Engineer: The binder covers a surface of ThiS, a thiamine biosynthesis protein from Neoehrlichia, made of several strands, their adjoining loops and one side of a helix.

The target sequence is: MISIKINNKSKKLPLNTTLLEILSKYDTGVAFAVALNNKLITRTCYKNVYLKDGDVVDIVYPMQGG

The starting antibody Fv is: VH: EVQLEESGPELVRPGTSVKISCKASGYTSSWLDLGWVKQRPGHGFEWIGDIDIDNGVITNNEKFRGKAILTADTSSSTAYMQLSSLTSEDSAVYFCARDTLILGILAYWGQGTSVTVSS VL: DIVLTQAAFSNPVTLGASASISCRSSKSLLRVLGYNYLYWYLQKPGQSPQLLIYQASNRFSGAPDRFSGSGSGTDFTLRISRVEAEDVGVYYCAQSVEDPYTFGGGTKLEIK

The predicted pose of the binder on its target:
Amino acid sequence: MISIKINNKSKKLPLNTTLLEILSKYDTGVAFAVALNNKLITRTCYKNVYLKDGDVVDIVYPMQGG
Amino acid sequence: EVQLEESGPELVRPGTSVKISCKASGYTSSWLDLGWVKQRPGHGFEWIGDIDIDNGVITNNEKFRGKAILTADTSSSTAYMQLSSLTSEDSAVYFCARDTLILGILAYWGQGTSVTVSS
Amino acid sequence: DIVLTQAAFSNPVTLGASASISCRSSKSLLRVLGYNYLYWYLQKPGQSPQLLIYQASNRFSGAPDRFSGSGSGTDFTLRISRVEAEDVGVYYCAQSVEDPYTFGGGTKLEIK
């Protein structure tokens, strides 16, 4: 198990979890951006980013209307 | 759309236990986190903890360690909370809610289960 | 634990007027990249809470356009333009900067 933070929430995940696997649970349909350890990650890289113990993921939504 | 169906109201005696449930539907992901929140008049909302339905991993509010036991049944997409050693302080409405990792907060809430502890 | 402070009652408003509800945090809710992990909920009488605003200023799906959130750090405001009868209820702020999640005490919106 690894421990990471996603939007400052601590989560315990299996080894070899990718960023794509976390984001596949996303169900709003609103555009978002992802930072891993303060670095923006492009959508095409999600499946190749393996999370490690201590990683910090921020999922943010640029200004948007309802 | 995600829907959360909680079990019905409970009237129970002090010193006993109660187990309430929350069944999720309309959920298209293989990953589902459900949280539990207590609401009493004059005490506001208190987060109890979350459980990942798929793997059973729990995050607890320390204040509820020993009081609330969270479990889940993956095949039915159902979370359970057992409250033990009931006192009048446990009389409350208990909500389940989906903890969305993307928003970082409890986004979709059930209708609540009223638990009344009376002697 | 992070304490969120709200007044228990808003000033009563007439239908169609604007209302503002304040929330103060005991600790900054500002995160990396300039985003605040502050959320607003409405609990209508007899109902469960509904999420209205996430990350301080973004409307959640289904929230009417007349709701807006503002603020940063420790001071936040929910503004409701053109208040309607269906807006009656208790408004709670909540934070997810650190565990445990905590909620404000709630502010009851009253209509004259």

Analyst: None of these binders has been made or tested, so all structures and binding effects are predictions. Numbering runs sequentially along each chain.

Engineer: What does heavy L101G do?

Analyst: This CDR-H3 leucine rests against target K11. Without it, the antibody is expected to bind about as well, so the start remains the working design. Glycine only grazes target Y26, but light L33 picks up target L40 and V60, which may compensate.

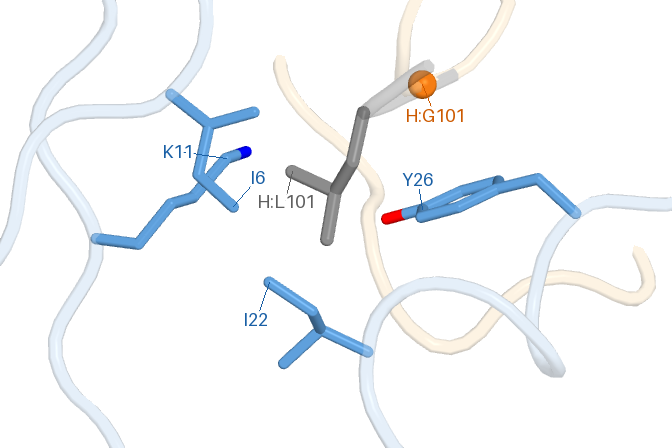
Heavy L101G near target K11 and Y26, with the old side chain gray, the new one orange and target residues blue. The close-ups each come from a single predicted structure, whose polar contacts are dashed; the discussion ignores those that don't recur across predictions.

Engineer: And heavy D99T with light V32A?

Analyst: Heavy D99 forms a salt bridge with target K9, while light V32 touches target N38 and D58. Predicted binding is essentially unchanged, and neither is kept. Threonine still lies against K9 and alanine against D58, so the salt bridge may be dispensable, or its loss offset.

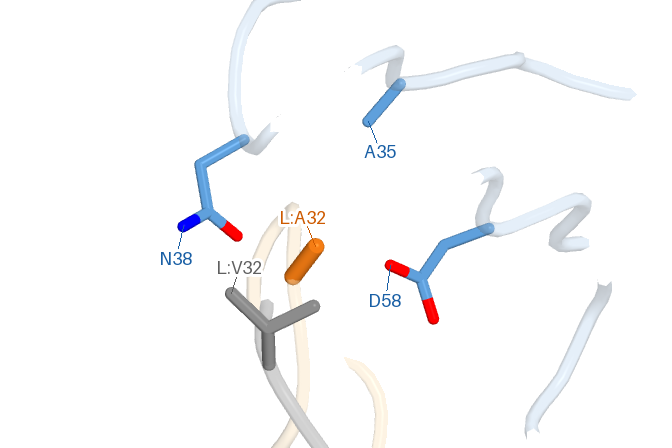
Light V32A beside target A35, N38 and D58.

Engineer: How about heavy S30Q/V57I/I102F?

Analyst: S30 and V57 only brush target K25 and K12, respectively. I102 packs against target Y26 and I59, its backbone hydrogen-bonded to N7. The result is expected to be a stronger binder and becomes the working design. Heavy Q30 stays marginal, I57 settles against K12, and F102 adds target L23, T28 and F32, plus a backbone bond to Y61. The ring plausibly fills this largely nonpolar patch better, though no substitution is isolated.

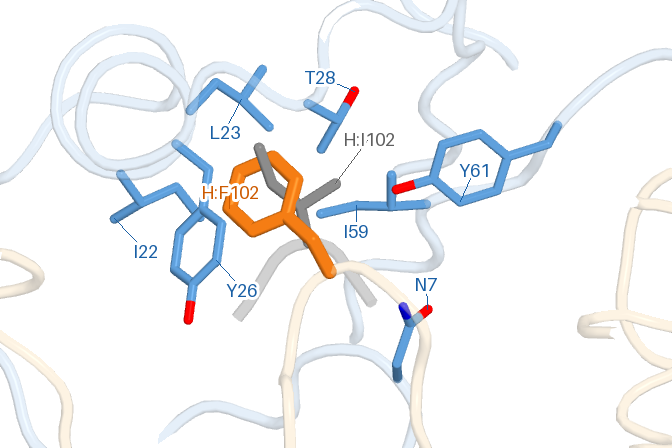
Heavy I102F among target L23, Y26, T28, I59 and Y61.

Engineer: What about heavy D50Q with light Y35M?

Analyst: Heavy D50 pairs with target K9, and light Y35 lies across target V60, Y61 and P62. The prediction hardly moves, so the working design stands. Glutamine loses the salt bridge, and methionine touches D58 and V60. New contacts elsewhere, including a hydrogen bond from light R31 to target N38, may balance the losses.

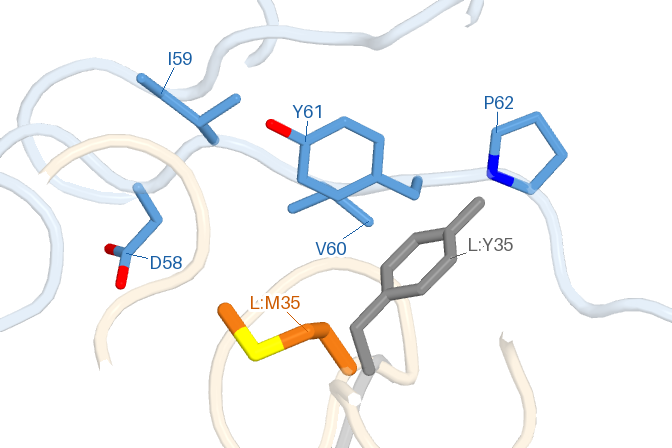
Light Y35M along target D58 to P62.

Engineer: Suppose light V32A comes alone?

Analyst: The CDR-L1 valine still sits against target N38 and D58. This time a stronger binder is expected, and alanine is carried forward. It retains D58, while heavy D33 gains contact with target K9. A smaller side chain might ease the fit, but the contacts offer no clear explanation.

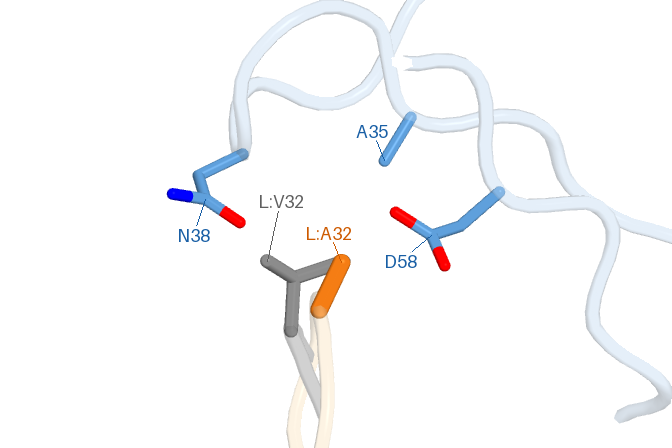
Light V32A next to target N38 and D58.

Engineer: Where does heavy S29Q with light Y37L/E98H lead?

Analyst: Heavy S29 skims target K25, and light E98 skims N8. Light Y37 packs against target N7 and hydrogen-bonds to both N7 and D58. This variant is expected to be a much weaker binder and is dropped. Glutamine and histidine remain peripheral, and leucine cannot make those bonds. Light Y35 takes them over but leaves target Y61 and P62, so the missing Y37 hydroxyl is the likeliest cause.

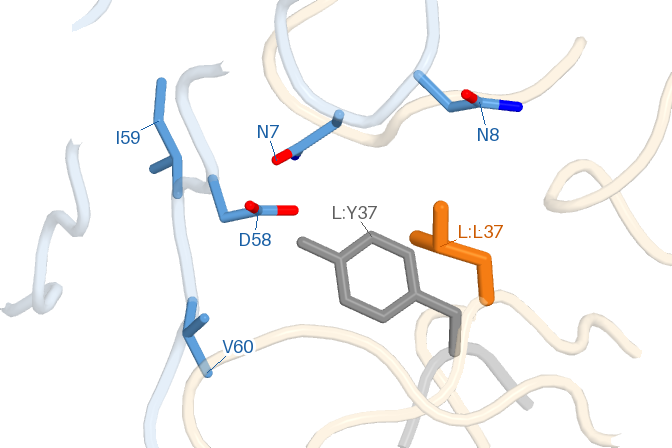
Light Y37L near target N7, N8 and D58.

Engineer: What comes of heavy D99I/I105T?

Analyst: D99 has its salt bridge to target K9, whereas I105 has no lasting target contact. Together they give what is expected to be a stronger binder, the new working design. Heavy I99 packs against K9, T59 gains a hydrogen bond to it, and T105 stays clear of the target. With heavy D50 still supplying a charge, isoleucine may suit the lysine's hydrocarbon stem, but the credit cannot be divided.

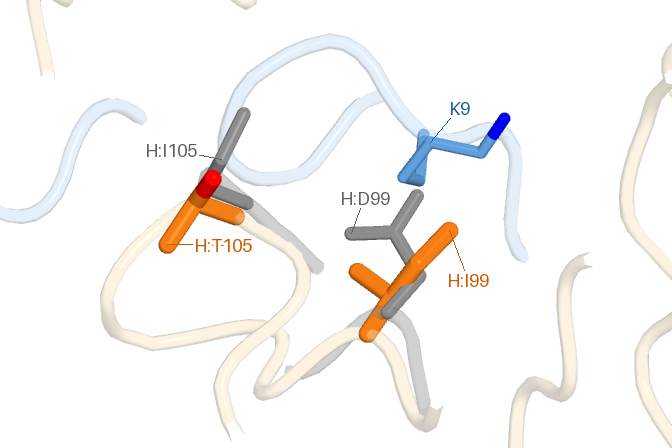
Heavy D99I/I105T with target K9.

Engineer: Take heavy L101R/G104D with light Y37M.

Analyst: Heavy L101 now nestles against target I6, K9 and K11, with a backbone bond to N7, which heavy G104 grazes. Light Y37 bonds to target N7 and D58. A much weaker binder is expected, so all three are discarded. No reliable binding arrangement emerges. Arginine beside two lysines, crowding where glycine was, or the lost hydroxyl could each be responsible.

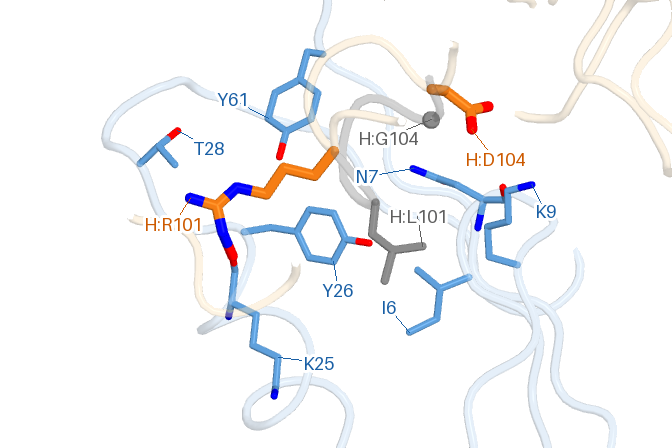
Heavy L101R/G104D near target I6, N7 and K9.

Engineer: And heavy F102W/L103F with light R31F?

Analyst: Heavy F102 contacts target L23, Y26 and I59, heavy L103 touches Y61, and light R31 forms a salt bridge with D58. The combination is expected to be a weaker binder and is set aside. Tryptophan keeps the backbone bonds but exchanges L23 for K25 and T28, and heavy F103 also reaches T28. Light F31 merely rests on D58. The lost charge pairing or the extra bulk may explain it.

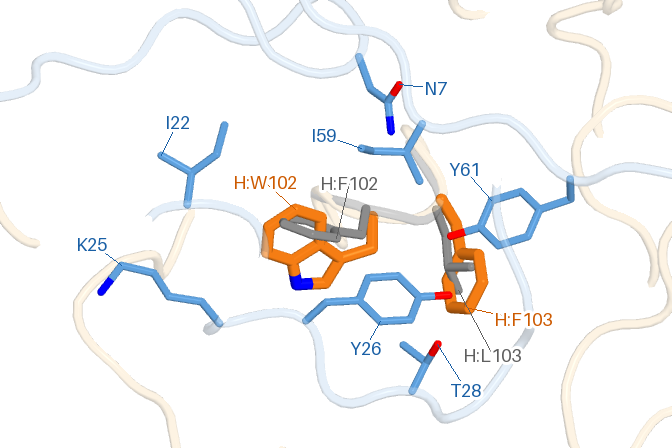
Heavy F102W/L103F around target K25, Y26, T28 and Y61.

Engineer: What happens with light L33N?

Analyst: This CDR-L1 leucine covers target A35 and L40. With asparagine, the antibody is expected to be a much weaker binder, so leucine stays. The variant has no dependable placement on the target. A polar amide is probably a poor partner for those nonpolar side chains.

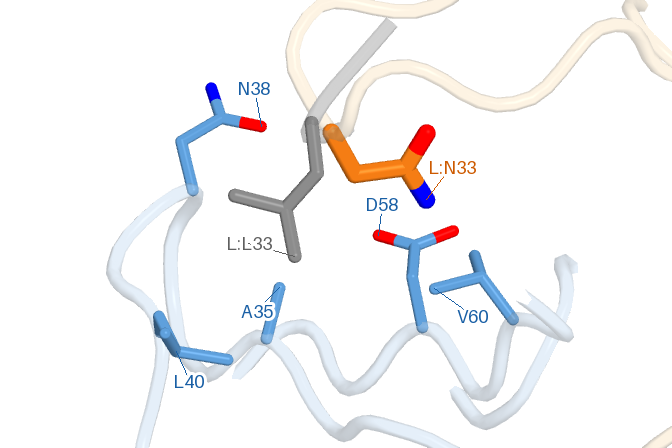
Light L33N, laid onto the earlier design's pose, near target A35 and L40.

Engineer: How does light N58W fare?

Analyst: N58, in CDR-L2, is just within reach of target Y61 and M63. The substitution is expected to give a weaker binder and is not kept. Yet tryptophan packs against target V30, Y61, M63 and Q64 and bonds to the Y61 backbone, so the contacts do not explain the decline.

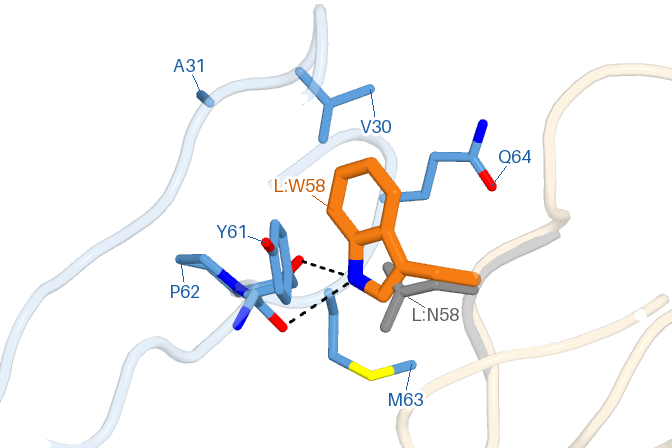
Light N58W among target V30, Y61, M63 and Q64.

Engineer: Consider heavy D33S/F102P.

Analyst: D33 makes a salt bridge with target K11. F102 bonds through its backbone to target N7 and Y61 and packs against L23, Y26 and I59. Here the expectation is a much weaker binder, leaving the working design in place. Serine loses K11. Proline keeps Y26 and the Y61 bond but loses L23, I59 and the N7 bond, perhaps because it lacks a backbone NH. Either substitution could account for the drop.

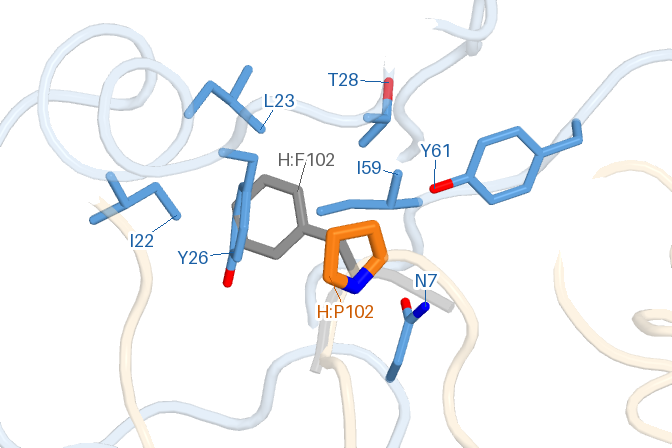
Heavy F102P near target N7, Y26, T28 and Y61.

Engineer: What of light Y35D/Y54N?

Analyst: Y35 spans target V60 to P62, and the framework residue Y54 lies against target Y61. This pair is expected to make a much weaker binder and is rejected. Aspartate retains only V60, asparagine loses steady contact, and heavy F102 loses its bond to Y61. Since methionine at light 35 was tolerated in an earlier pairing, the cause may be the added charge near target D58, or removing both rings around Y61.

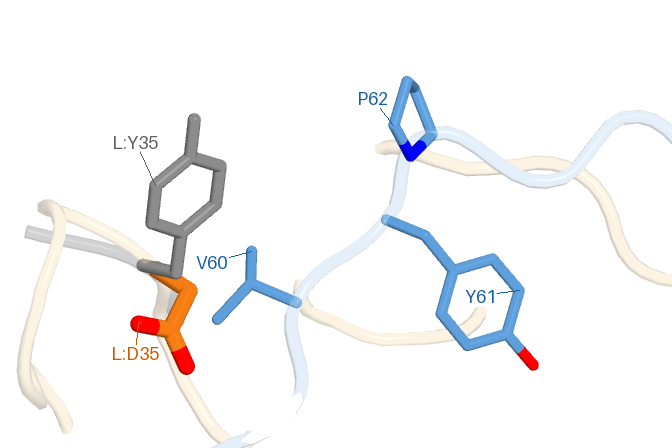
Light Y35D beside target V60, Y61 and P62.

Engineer: Does light V97K change anything?

Analyst: This CDR-L3 valine only skirts target N8. The variant is expected to be a comparable binder, so valine remains. Lysine is just as peripheral, and its charge presumably faces solvent.

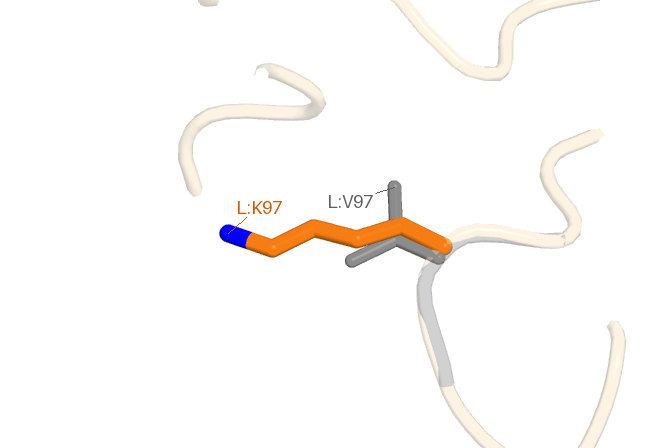
Light V97K, with no target residue close enough to be drawn.

Engineer: And heavy I53V?

Analyst: I53, in CDR-H2, has no persistent target contact. Expected binding stays level, and the working design is retained. Valine makes no steady contact either, so the missing methyl group probably matters little.

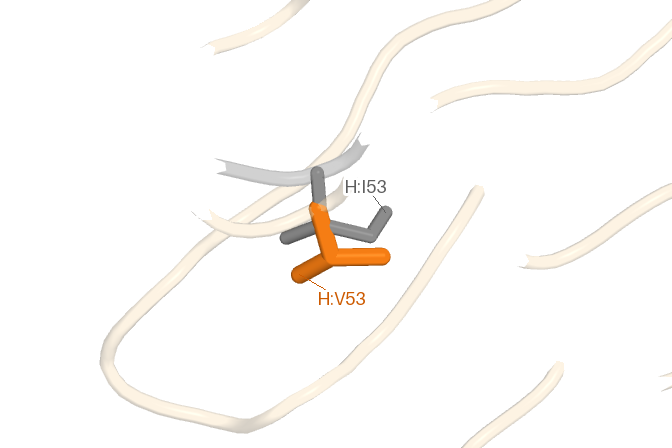
Heavy I53V, with no target residue near enough to show.

Engineer: Which design comes out best overall?

Analyst: The one from the seventh step, carrying heavy S30Q/V57I/D99I/I102F/I105T and light V32A. It is expected to be a much stronger binder than the start, with moderate confidence in the modelled interface.

Its sequence is: VH: EVQLEESGPELVRPGTSVKISCKASGYTSQWLDLGWVKQRPGHGFEWIGDIDIDNGIITNNEKFRGKAILTADTSSSTAYMQLSSLTSEDSAVYFCARITLFLGTLAYWGQGTSVTVSS VL: DIVLTQAAFSNPVTLGASASISCRSSKSLLRALGYNYLYWYLQKPGQSPQLLIYQASNRFSGAPDRFSGSGSGTDFTLRISRVEAEDVGVYYCAQSVEDPYTFGGGTKLEIK

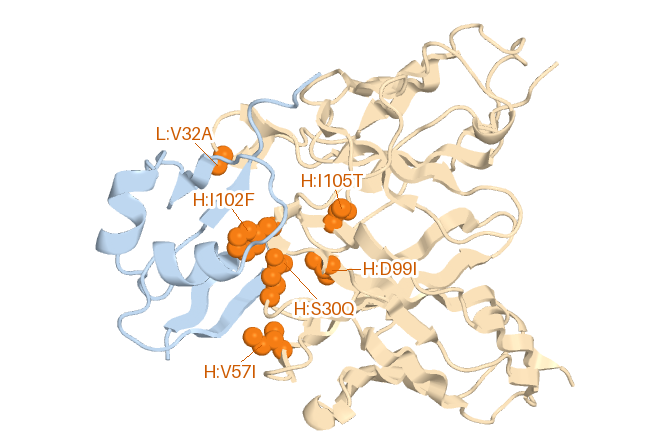
The final complex, with the target pale blue, the binder pale orange and side chains that differ from the start as orange spheres.

Engineer: So what does this target want from a binder?

Analyst: The predictions favor nonpolar cover on its hydrophobic patches: leucine at light 33 over target A35 and L40, phenylalanine at heavy 102 against L23, Y26 and I59, and tyrosines at light 35 and 54 around Y61. Heavy W31 also packs against target L13, I22 and K25, though it is never varied.

Polar partners sit between those patches. Light Y37 bonds to target N7 and D58, light R31 pairs with D58, and heavy D33, D50 and D52 meet K9 and K11. Not every acid seems necessary, as heavy 99 accommodates isoleucine, and light 32 is favored as a small alanine.

The predictions argue against asparagine at light 33 and tryptophan at light 58, despite the latter's extra contacts. On evidence from combined substitutions only, they also discourage removing the light Y37 hydroxyl, putting proline at heavy 102, or stripping both aromatic rings from around target Y61.